# Nanobody contacts with a Spiroplasma YlxR domain-containing protein

A lone tryptophan sits beside the acidic C-terminal residue of the target, a sequence from a Spiroplasma YlxR domain-containing protein. The starting nanobody was modelled against this tryptophan and the surface around it. All structures and binding effects described here were computed, not measured.

Target: MVNKQIILRKDVASNKMYPKQEMIRIVKNNEGQIFIDLSKKANGRGAYLKPDPQAVEKIKKTRALERCLKVKITPEIYDLILKEINDNWD

Starting nanobody: QVKLEESGGGSVQAGGSLRLSCAASGHFSSDPAMGWFRQVPGKEREGVARIRLDVGLMWYADSVRDRFTISQDNAKNTVYLQMNSLKLEDTAIYYCTLKQRDPYDPSKFISVWGQGTQVTVSS

Numbering runs sequentially along each chain, without an antibody scheme. Each variant was made from the baseline, the best design up to that point.

## CDR2 and the target's C terminus

The first variant changed CDR2: R to Q at position 52, L to D at 57 and W to I at 59. R52 had paired with target E84, L57 had covered target E22, M23, I24 and W89, and W59 had also met W89. Predicted affinity was far lower. No reliable pose emerged, plausibly because a salt bridge and nonpolar packing were removed together.

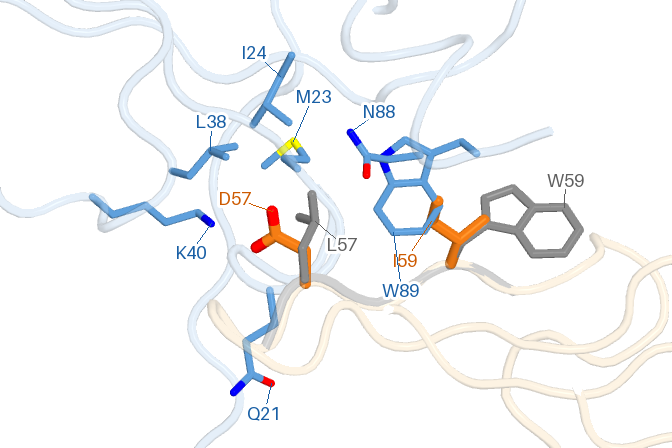
L to D at 57 and W to I at 59, overlaid on the earlier pose near target M23, I24 and W89, with old side chains gray, new ones orange and target residues blue. In every panel, a dashed line is a polar contact in that particular model; the discussion ignores those that don't recur across predictions.

K to Y at position 99 replaced a CDR3 lysine that bonded to the target's D87 backbone and paired with its D90. The predicted loss was large. The complex became uncertain, suggesting that this acidic patch needed a positive partner.

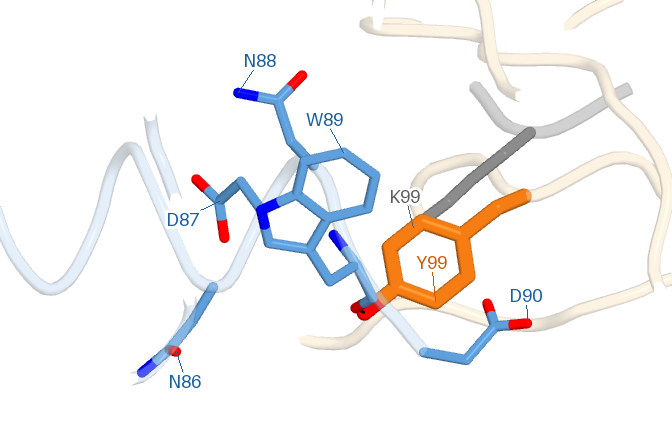
K to Y at 99, near target D87 and D90.

Next came R to I at position 50, L to F at 57 and M to Y at 58, whose original residues touched target W89 and the Q21–I24 stretch. The variant ranked far lower and had no dependable pose. Two added rings may have crowded the interface, although neither was tested alone.

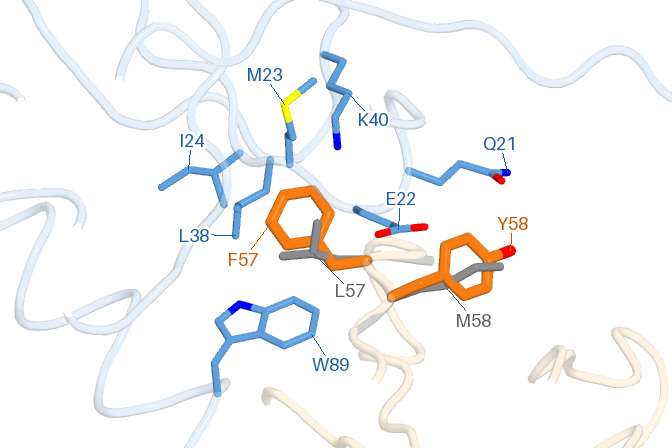
L to F at 57 and M to Y at 58, overlaid on the earlier pose near target Q21–I24.

W to H at position 59 and F to W at 109 exchanged rings lying against target W89 and D87, respectively. Predicted affinity was essentially unchanged, and the baseline stayed. Both new rings kept those partners, suggesting some latitude in ring size, though binder R50 lost contact with W89.

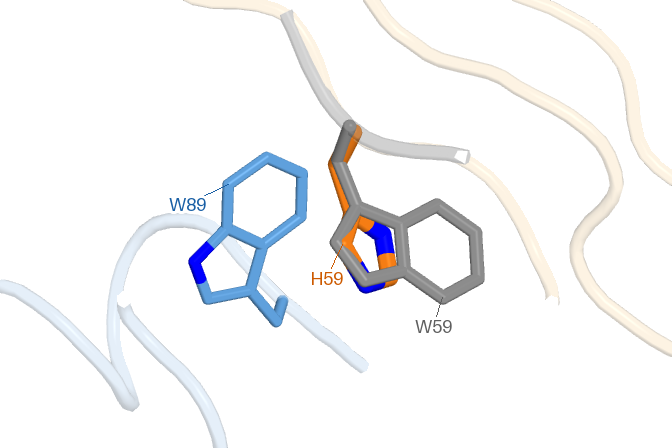
W to H at 59, beside target W89.

R to H at position 50, V to I at 55 and K to R at 99 altered the partners of target W89, L38 and the D87/D90 pair, respectively. The modelled interface deteriorated sharply. Without a credible pose, the loss could not be traced to one change.

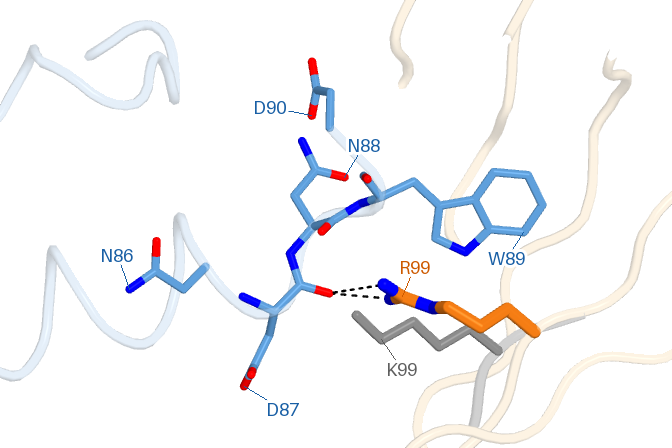
K to R at 99, near target D87 and D90.

## CDR1 and the neighbouring loops

A to R at position 33 lengthened a CDR1 residue that had no stable target contact. This variant ranked higher and became the baseline. R33 hydrogen-bonded to target N88 and the D87 backbone, while binder R52 stopped packing against N88. A long hydrogen-bond donor apparently reached oxygens that alanine could not.

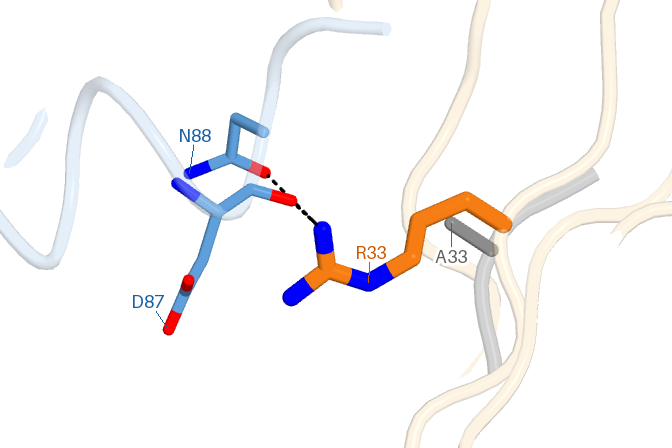
A to R at 33, near target D87 and N88.

R to M at position 50 was combined with L to Q at 57 and S to N at 111. In this baseline, R50 bonded to the target's N88 backbone and touched its W89, L57 covered target E22–I24, and S111 grazed target D90. Predicted affinity was lower. Q57 hydrogen-bonded to target K40 and the Q21 and M23 backbones, but M50 only brushed N88 and N111 stayed marginal. Binder R33 and R101 lost their bonds to target D87, and new contacts, including an R33 salt bridge to target E84, apparently did not compensate.

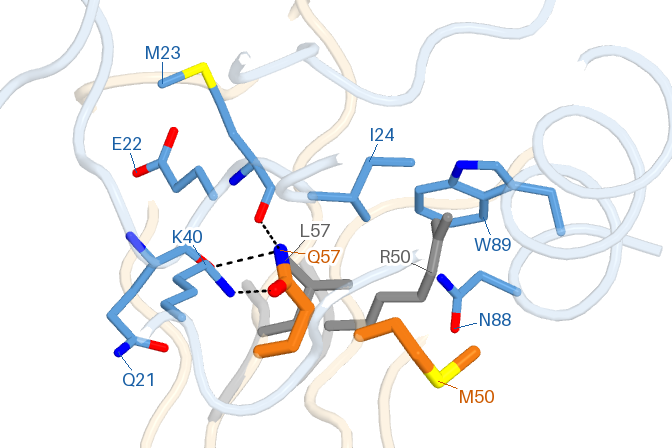
L to Q at 57 and R to M at 50, near target Q21, M23, K40 and N88.

G to Q at position 56 and M to H at 58 both faced target Q21, which G56 skimmed and M58 held backbone to backbone. A predicted loss followed. Those contacts persisted, and binder W59 and D62 gained partners, but binder R101 lost its salt bridge to target D87, a possible cause.

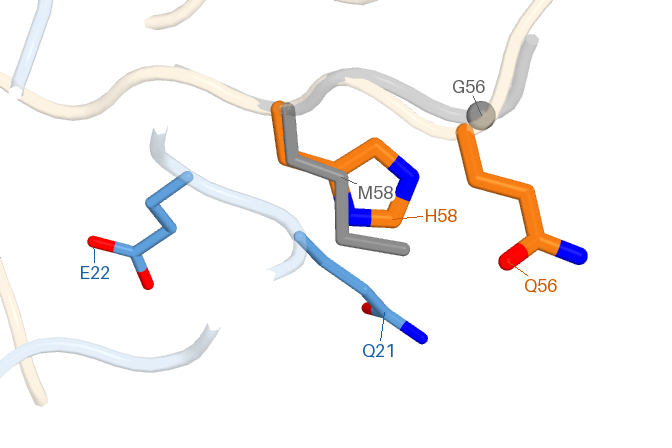
G to Q at 56 and M to H at 58, near target Q21 and E22.

R to Y at position 52 and K to M at 99 replaced the salt-bridge partners of target E84 and D90. The pair was expected to reduce affinity greatly. No trustworthy pose remained, consistent with a need for positive charge opposite these carboxylates.

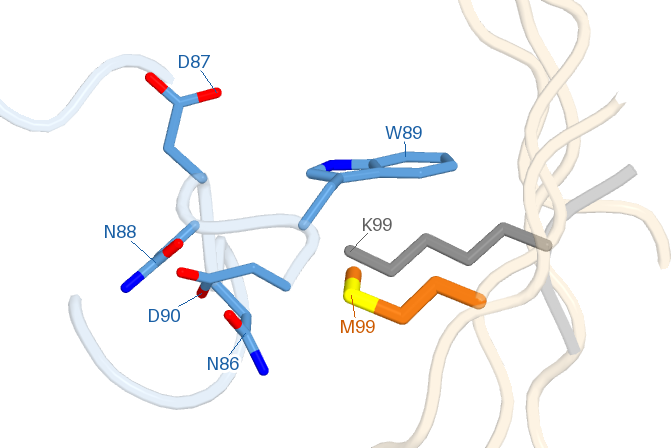
K to M at 99, near target D87 and D90.

Another variant joined M to I at position 58, K to R at 99 and S to A at 111. M58 had bonded to the target's Q21 backbone, while K99 paired with target D90 and S111 lightly touched it. The modelled interface improved, and all three changes were carried forward. I58 kept the backbone bond and added packing against Q21, R99 kept the salt bridge and bonded to the D90 backbone, and A111 made no lasting contact. Binder V55 also regained target L38. Credit could not be divided, but arginine at 99, earlier part of a losing combination, was evidently acceptable here.

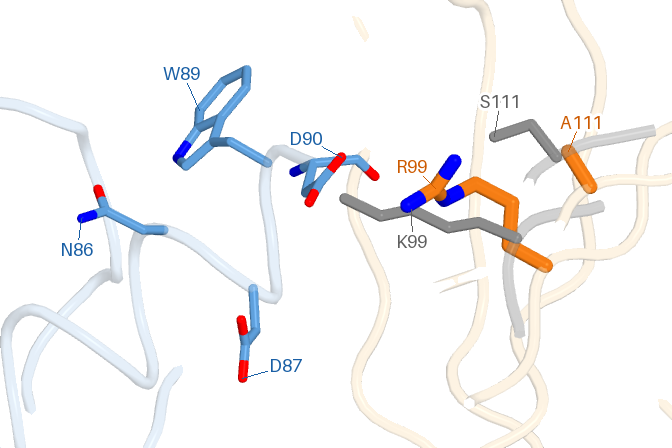
K to R at 99 and S to A at 111, near target D87 and D90.

## Around target L38 and Q21

V to I at position 55, G to Q at 56 and F to Y at 109 followed. V55 had rested against target L38, G56 had skimmed target Q21, and F109 had brushed target D87 and D90. The variant ranked far lower. I55 and Q56 kept the same partners and Y109 gained a hydrogen bond to D87, so the contacts did not explain the result.

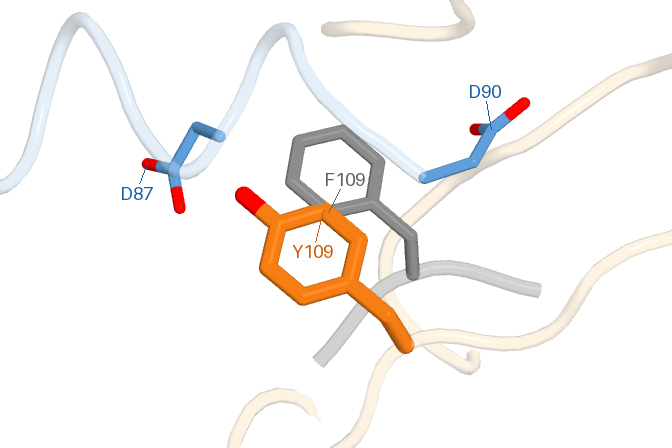
F to Y at 109, near target D87 and D90.

V to M at position 55 changed only the residue against target L38. Predicted affinity was much lower. M55 still touched L38, but binder R99 lost its salt bridge to target D90. A side chain larger than valine may have shifted the nanobody's seating.

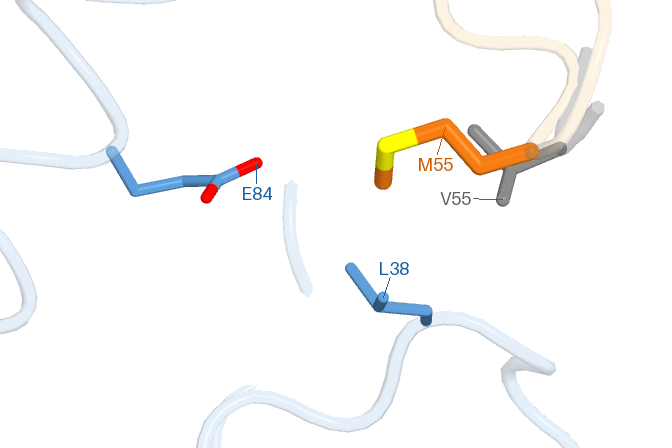
V to M at 55, near target L38 and E84.

D to N at position 31 and A to P at 111 involved residues with no persistent target contact. The outcome was a predicted loss. Neither replacement engaged the target, and binder R50 regained target W89, leaving no clear explanation in the contacts. Proline might have constrained CDR3.

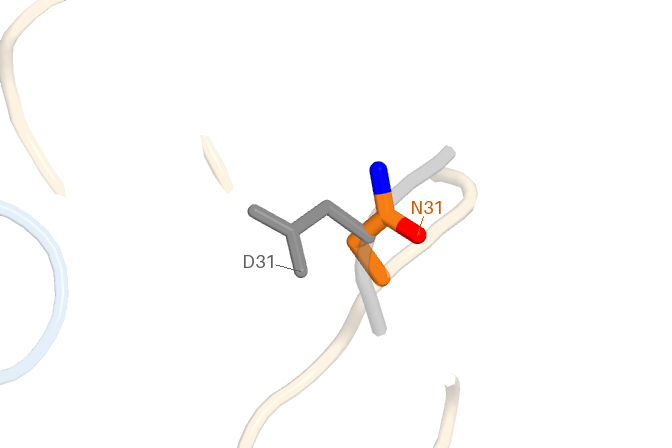
D to N at 31, with no target residue close enough to draw.

I to T at position 58 altered the residue that packed against target Q21 and bonded to its backbone. The modelled interface deteriorated markedly. T58 kept the bond but lost the packing, and the salt bridge from binder R99 to target D90 disappeared. The smaller, more polar threonine probably offered too little nonpolar surface.

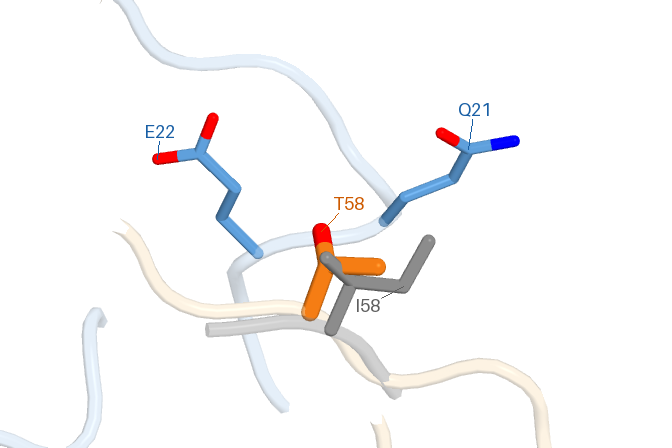
I to T at 58, near target Q21 and E22.

## Around target N88

R to Q at position 50 replaced a hydrogen-bond donor to the target's N88 backbone. The change was expected to reduce affinity. Q50 made only glancing contact with N88, presumably lacking arginine's reach.

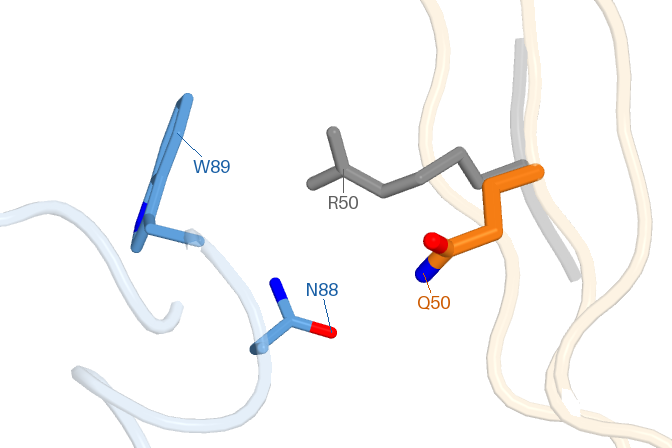
R to Q at 50, near target N88 and W89.

R to N at position 52, V to T at 55 and Y to D at 104 came together. R52 had paired with target E84 and V55 had met target L38, while Y104 had no regular partner. The predicted loss was large, with no settled pose. Removing a positive charge and adding a negative one may have suited this acidic site poorly, though no change was isolated.

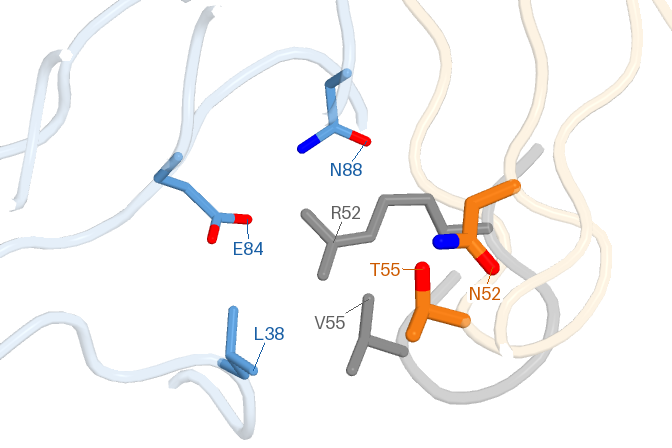
R to N at 52 and V to T at 55, near target L38, E84 and N88.

R to K at position 33 accompanied G to D at 56. R33 had bonded to the target's D87 backbone, and G56 had scarcely reached target Q21. Predicted affinity was higher, and both changes were kept. K33 bonded to the backbones of target D87, N88 and D90, D56 hydrogen-bonded to Q21, and binder R52 gained a bond to N88. Lysine's compact ammonium group may fit the clustered carbonyls well, although either change could have supplied the gain.

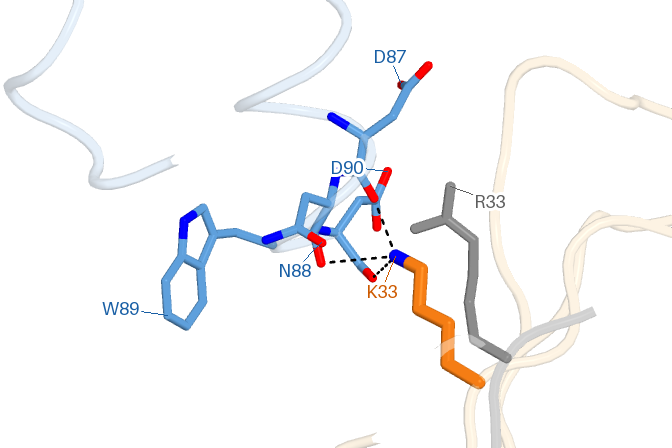
R to K at 33, near target D87, N88 and D90.

## The whole interface

That variant was the best overall and ranked far higher than the start. It carried A to K at position 33, G to D at 56, M to I at 58, K to R at 99 and S to A at 111, and its interface was predicted with confidence.

Final nanobody: QVKLEESGGGSVQAGGSLRLSCAASGHFSSDPKMGWFRQVPGKEREGVARIRLDVDLIWYADSVRDRFTISQDNAKNTVYLQMNSLKLEDTAIYYCTLRQRDPYDPSKFIAVWGQGTQVTVSS

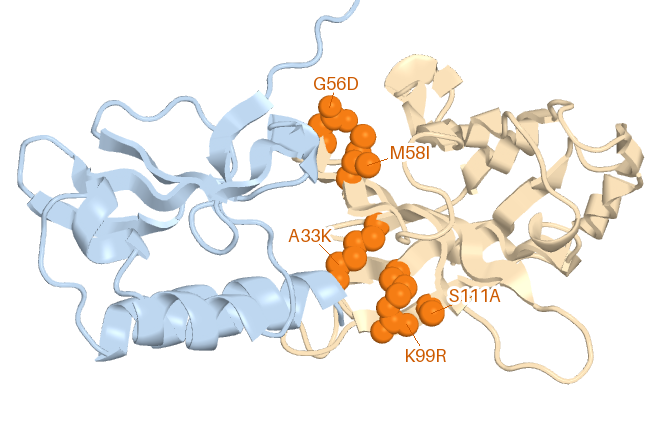
The final complex, with the target pale blue, the binder pale orange and side chains that differ from the start as orange spheres.

The predictions favored long, positive binder side chains facing the target's acidic end: K33 at the backbone carbonyls, R50 near N88 and W89, R52 at E84, R99 at D90 and R101 at D87. Beside them, they favored aliphatic packing, with binder V55 on target L38, L57 on E22 and M23, and I58 on Q21, where D56 added a hydrogen bond. Rings at binder positions 59 and 109 covered target W89 and D87 and tolerated some variation.

The predictions argued against replacing R50, removing the charge at 99, enlarging V55 or putting threonine at 58. Replacing R52 or L57, or placing glutamine at 56, also fared poorly, though only combinations were tested. Extra hydrogen bonds alone did not ensure higher predicted affinity.